Researcher: The target is a DUF3859 domain-containing protein from Thioalkalivibrio.

Target sequence: MKEIWDGSMDTVYYTSDEATLRAPCKVTIGRDQISVSYDLEGENYQYTGTADAPGHFILALANRPEETGGATLHRFPNSKLLEGYWEEGGVKGFWRIRLHEKVEPLGG

Starting minibinder: SAERVPLTKDIVIDHFVSGMFHIPPEDLEYRREISLIFSHVLDFFTEEEREEIFERLRERAEELENPESVLRGIEELRRIYEERHQ

This is the structural model for those sequences.
């Protein structure tokens, strides 16, 4: 079973005296798979990944072929928070994703 | 709506406590990586501001029903910061 969520993302960077708060994102999450999609400055970023343990996901930047990115996210069962770290272009950070609303699939 | 904001002591405290509270204490590698990232974040603050951050981190941890996981994270953060600056 996959869930689709509207969420928001906070990012704290190890190389910046700024943070990003409440960036809108879409999260698709299942037992073994995860996808996080967001727009930043008019560009779409998509991280996709798989579970390497219950509630632990390893993700990679998937939709930008000239860029590299990697991340982790932890989620306990039924939690509305995912937290982890990421690295992109030599920059590392902590990210926290809040899941706000499930998106109802069409099909009823 | 997304906001790019100055990094504040409140942001650091809220996010570090959240991470240490939610990530299992047995996931030592992941807790260490987060502590390492935040040790670099602390470089953006003065010595006086870092002292306040650590004091407030402890206060926030002690408000929790079970503070030990977060208190351990705070001690690891301090140790990593000190090792990077020895």

Every structure and effect on binding here is a computed prediction, presumably a reasonable guess, and none is measured.

Is the binder's S1D+G19K+H40I variant a stronger binder?

Modeller: No, it's predicted to be far weaker, so the starting design remains the parent. Binder G19, in the first helix, only grazes target E83 and F94. Lysine rests against target E83, G84 and F94, forming a salt bridge to E83 and a hydrogen bond to the W95 backbone. However, binder S18 and H22 lose hydrogen bonds to target R96 and E83, respectively. The other replacements leave their contacts much as before. Lysine may crowd a polar network, but this step doesn't isolate it.

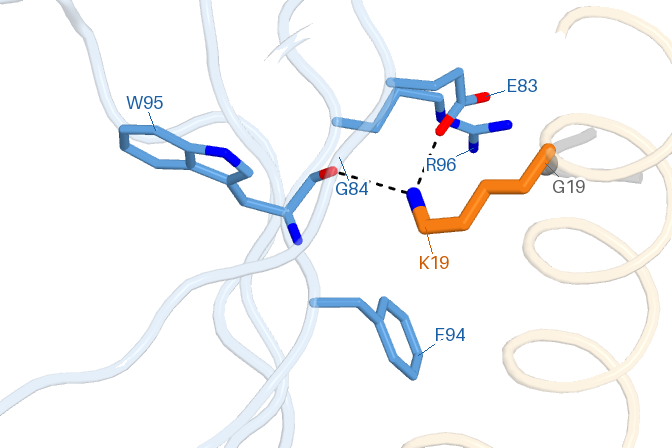
G19K, with the old residue in gray, the new in orange, and target E83, G84, F94, W95 and R96 in blue. Throughout, dashed lines are the polar contacts of just the one model drawn; the text follows the consensus of the predictions, so the two can differ.

Researcher: Does E3R+P6N+S18Y improve binding to the target?

Modeller: No, it makes predicted binding far worse, and no reliable bound arrangement emerges. In the parent, binder E3 forms a salt bridge with target R22, binder S18 hydrogen-bonds to target E83 and R96, and binder P6 makes little contact. Charge repulsion, a bulky tyrosine or the loss of proline's rigidity could each contribute.

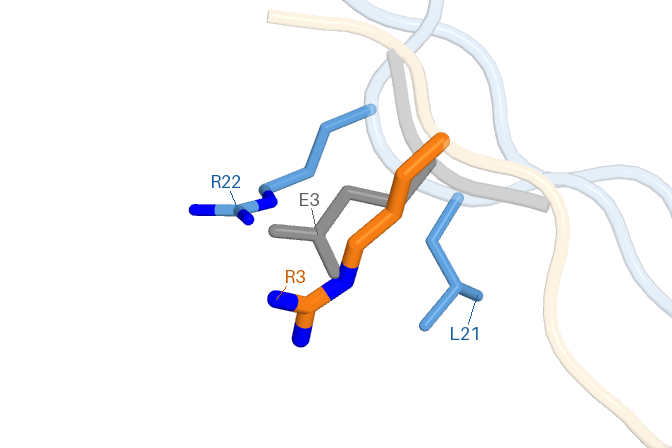
E3R beside target L21 and R22.

Researcher: Is complex formation favoured or disfavoured by V41N?

Modeller: Favoured, in the prediction, and this becomes the parent. Binder V41, in the second helix, lies against target V12. Asparagine instead hydrogen-bonds to the backbone of target Y13, while binder I37 trades target Y85 for Y14. The amide plausibly helps by satisfying an exposed backbone group on the target's strand, which valine's side chain cannot do.

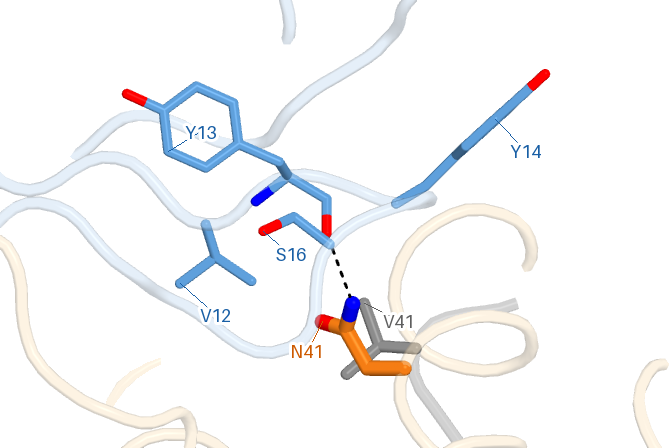
V41N with target V12, Y13, Y14 and S16.

Researcher: With L7A, is binding tightened or loosened?

Modeller: Greatly loosened, by the look of the prediction. Binder L7, in the loop after the strand, nestles against target D17 and E18 and pairs its backbone with D17. With alanine, the binder can't be placed with confidence. Alanine could make the same backbone bond, so the larger side chain probably holds this loop in position.

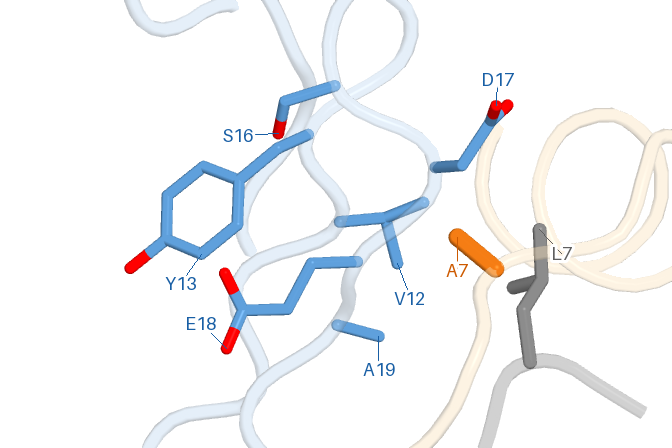
L7A near target V12, D17, E18 and A19.

Researcher: Is the E3K+D14G+Y30R variant a stronger binder?

Modeller: No, it's modelled as much weaker. Binder positions 3 and 14 lose their salt bridges to target R22 and R96, respectively. Binder position 30 leaves target G84 and Y85, its arginine reaching H56 and T72 and forming a salt bridge with D52. Those gains apparently don't compensate, and glycine may also destabilise the first helix, though no single replacement can be blamed.

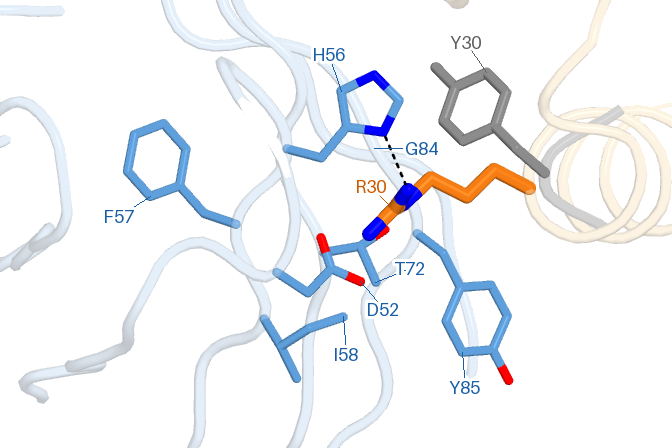
Y30R among target D52, H56, T72, G84 and Y85.

Researcher: Does Y30S improve binding?

Modeller: Yes, it's predicted to, and it joins V41N in the parent. Binder Y30, in the second helix, leans on target G84 and Y85, and serine keeps the Y85 contact. Around it, binder D27 gains a hydrogen bond to target H56, and binder I23 and I34 settle against target E83 and G84, respectively. Removing the ring seems to let its neighbours fit more closely.

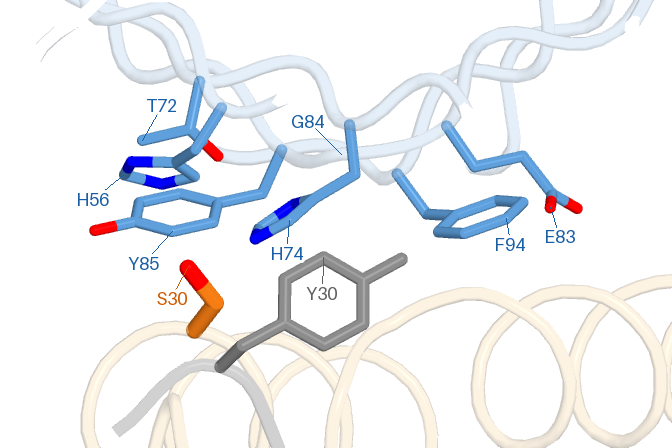
Y30S with target H56, E83, G84 and Y85.

Researcher: Is complex formation favoured or disfavoured by E49Q?

Modeller: Neither; computed formation is essentially unaffected, so the parent stays. Binder position 49, in the third helix, has no lasting contact with the target as either residue. A hydrogen bond appears between binder E29 and target Y85, without evident benefit.

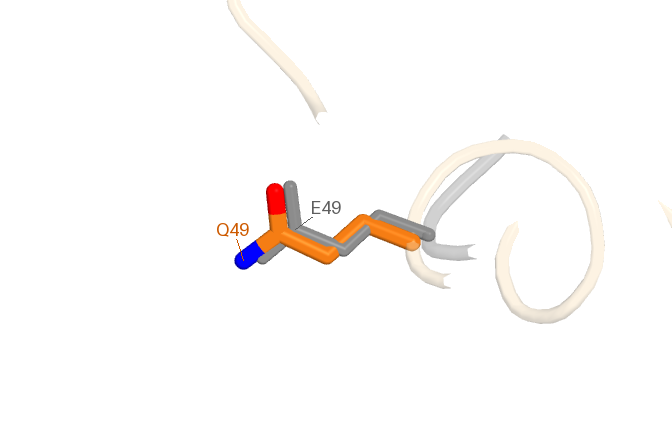
E49Q, with no target residue near enough to be drawn.

Researcher: With A2G+I13V+I23T, is binding tightened or loosened?

Modeller: Seemingly neither, as modelled, and the set isn't kept. Binder A2 pairs with the backbone of target R22 and touches A23, whereas glycine only skims that stretch. Binder I23 sits against target H74 and E83, whereas threonine just brushes H74. Binder position 13 stays off the interface. The lost contacts appear dispensable here.

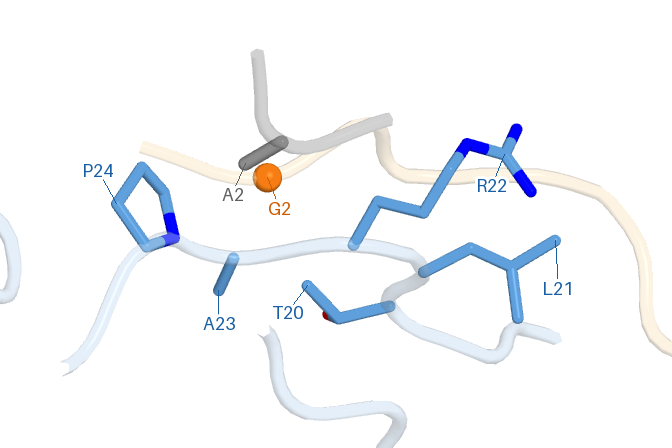
A2G alongside target T20 through P24.

Researcher: Is the I34V variant a stronger binder?

Modeller: No, it's expected to bind about as well, so the parent keeps isoleucine. Binder I34, in the second helix, covers target G84, Y85 and F94. Valine, one carbon smaller, loses G84 but retains both aromatic partners, which may be enough. Binder F21 also picks up target F76, while binder I23 lets go of target E83.

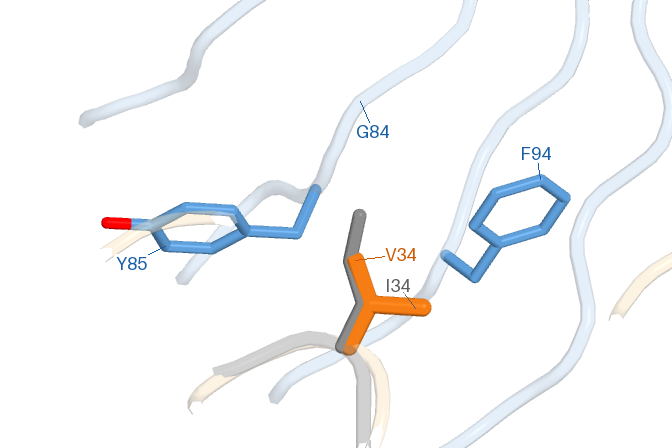
I34V facing target G84, Y85 and F94.

Researcher: Does A2G+H15L+F21H improve binding?

Modeller: Yes, according to the prediction, and all three enter the parent. Binder H15, in the first helix, contacts target D10, V12, F94 and R96, hydrogen-bonding to D10 and R96. Leucine keeps only the packing with F94 and R96, while binder N41 gains contact with target V12. Binder G2 again gives up alanine's contacts, and position 21 has no steady partner before or after. A nonpolar leucine beside the target's F94 ring is a plausible explanation, but it isn't tested alone.

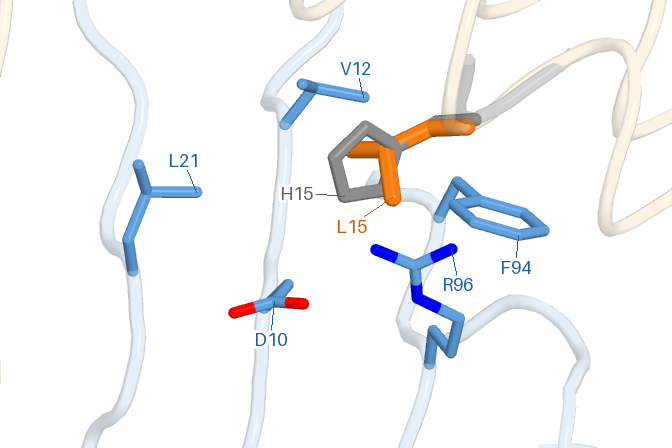
H15L amid target D10, V12, L21, F94 and R96.

Researcher: Is complex formation favoured or disfavoured by I23L?

Modeller: Neither; predicted formation hardly changes, and the parent stands. Binder I23, in the loop between the first two helices, touches target E83. Leucine loses that and only grazes target H74, which again suggests that this contact contributes little.

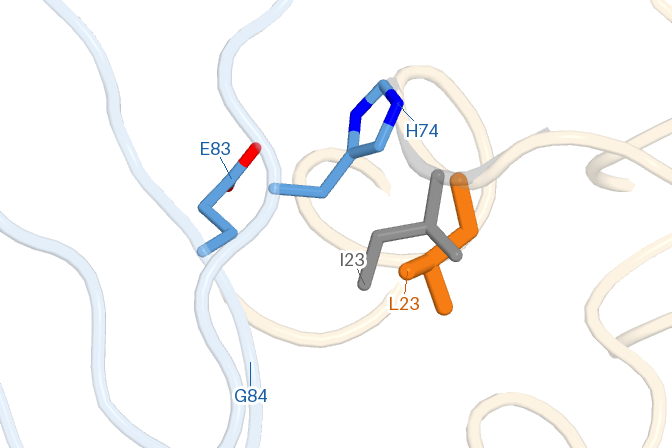
I23L near target H74, E83 and G84.

Researcher: With L15I+I34V+F44L, is binding tightened or loosened?

Modeller: Loosened a great deal, going by the prediction. Binder position 15 keeps target F94 but swaps R96 for V12. Binder V34 holds only target F94, losing G84 and Y85. Binder F44 spans target T15, S16 and D17, while leucine reaches only D17. I34V alone is neutral in an earlier parent, so the cost probably comes from the other replacements or from thinning several contacts at once.

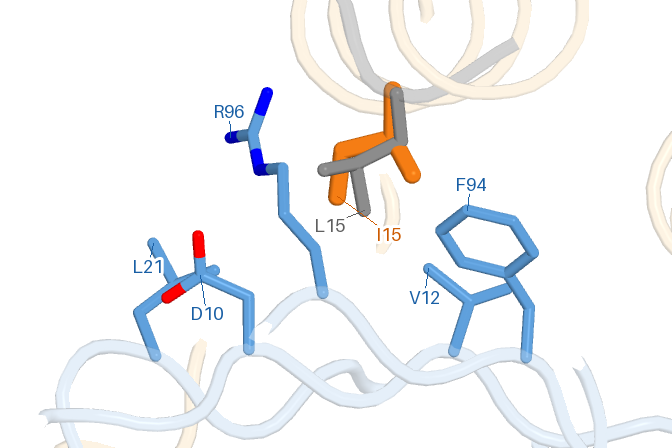
L15I with target V12, F94 and R96.

Researcher: Is the E3K variant a stronger binder?

Modeller: No, it's predicted to bind about as well, and isn't carried forward. Binder position 3 loses its salt bridge with target R22 but keeps its backbone hydrogen bond to target L21. Strand pairing seems to matter more than charge here. That also points to D14G, Y30R or the combination as the likelier trouble in E3K+D14G+Y30R.

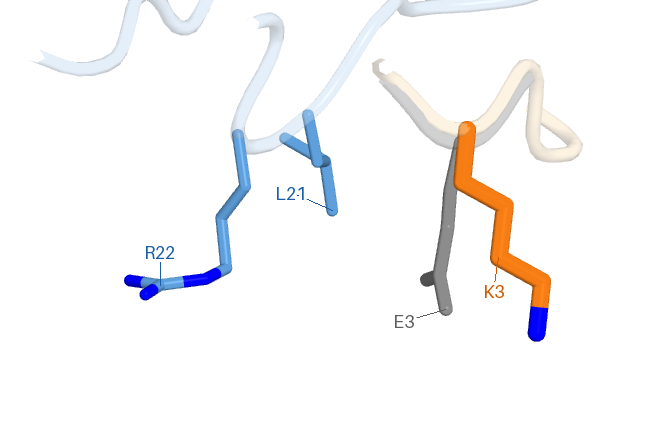
E3K next to target L21 and R22.

Researcher: Does F44H improve binding?

Modeller: No, it's computed to be roughly neutral, so phenylalanine stays. Binder F44, in the second helix, lies across the target loop of T15, S16 and D17. Histidine gives up T15, retains the other two and hydrogen-bonds to the S16 backbone. Another flat ring can apparently serve against this polar loop.

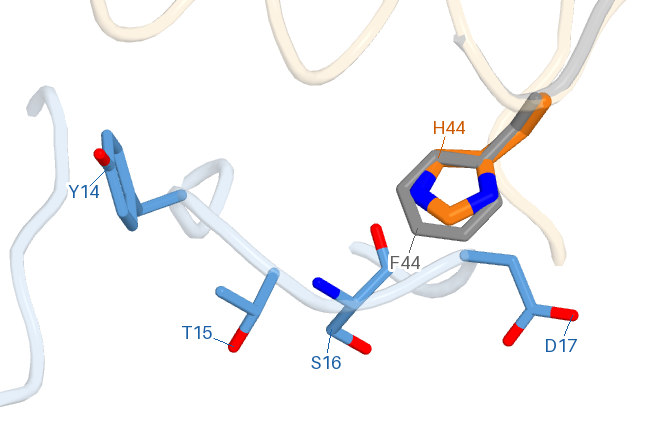
F44H beside target Y14, T15, S16 and D17.

Researcher: Is complex formation favoured or disfavoured by E3T+L7R+F44I?

Modeller: Disfavoured, as modelled, so the parent is unchanged. Binder T3 keeps its backbone pairing but lacks the salt bridge. Binder R7 preserves leucine's contacts, adds target V12 and hydrogen-bonds to the backbones of target Y13 and S16. Meanwhile, binder I44 reaches only target D17, and binder N41 loses target V12. Losing the ring or confining a charged arginine may outweigh the new bonds, though this step can't separate those effects.

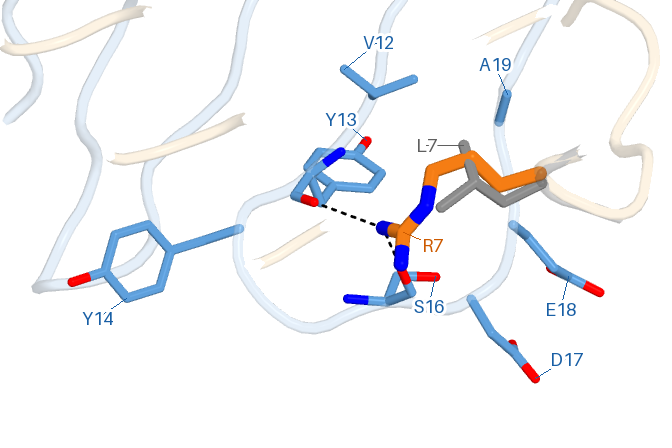
L7R among target V12, Y13, S16, D17 and E18.

Researcher: With E29D, is binding tightened or loosened?

Modeller: Seemingly neither, in the prediction, and it isn't adopted. Binder E29, in the second helix, scarcely reaches target Y85, and the shorter aspartate has no persistent contact. There appears to be little to lose.

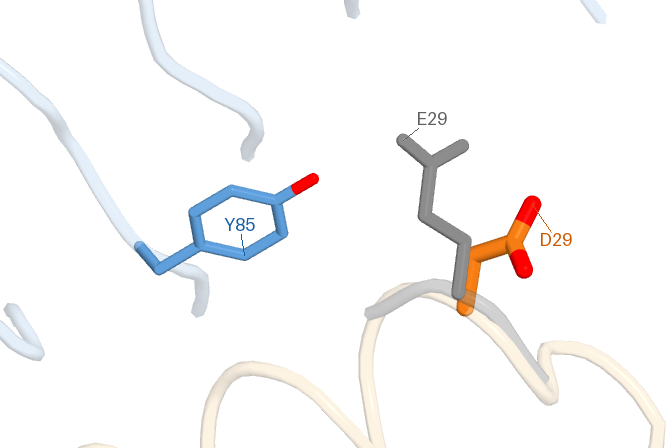
E29D near target Y85.

Researcher: Which design comes out best overall?

Modeller: The one carrying A2G+H15L+F21H+Y30S+V41N. It's predicted to bind far better than the starting design, with a confidently modelled interface.

Its sequence: SGERVPLTKDIVIDLFVSGMHHIPPEDLESRREISLIFSHNLDFFTEEEREEIFERLRERAEELENPESVLRGIEELRRIYEERHQ

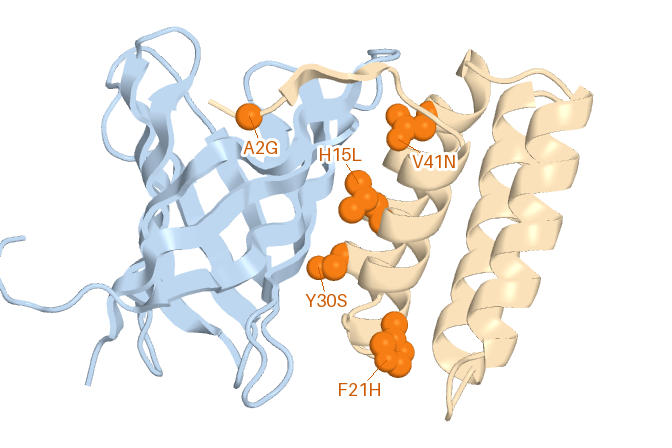
The whole final complex, with the target in pale blue, the binder in pale orange and the side chains that differ from the start as orange spheres.

Researcher: What does this target want from a binder?

Modeller: The predictions favour backbone pairing from binder positions 3, 5 and 7 to target L21, A19 and D17, with leucine at 7 and either charge tolerated at 3. They favour nonpolar side chains around target F94, supplied by binder L15, I34 and F38. Beside these they retain polar partners: binder D14 and S18 for target R96, and binder S18 and H22 for target E83. Along the binder's second helix, they prefer a small serine at 30 by target Y85, an amide at 41 for the target's Y13 backbone, and a ring at 44 over the target's S16 and D17.

The clearest thing to avoid is shrinking binder L7 to alanine. Bulky residues at binder positions 18 or 19, glycine at 14, arginine at 7 or 30, isoleucine at 15 and aliphatic residues at 44 are also suspect, although each appears only in combinations predicted to weaken binding.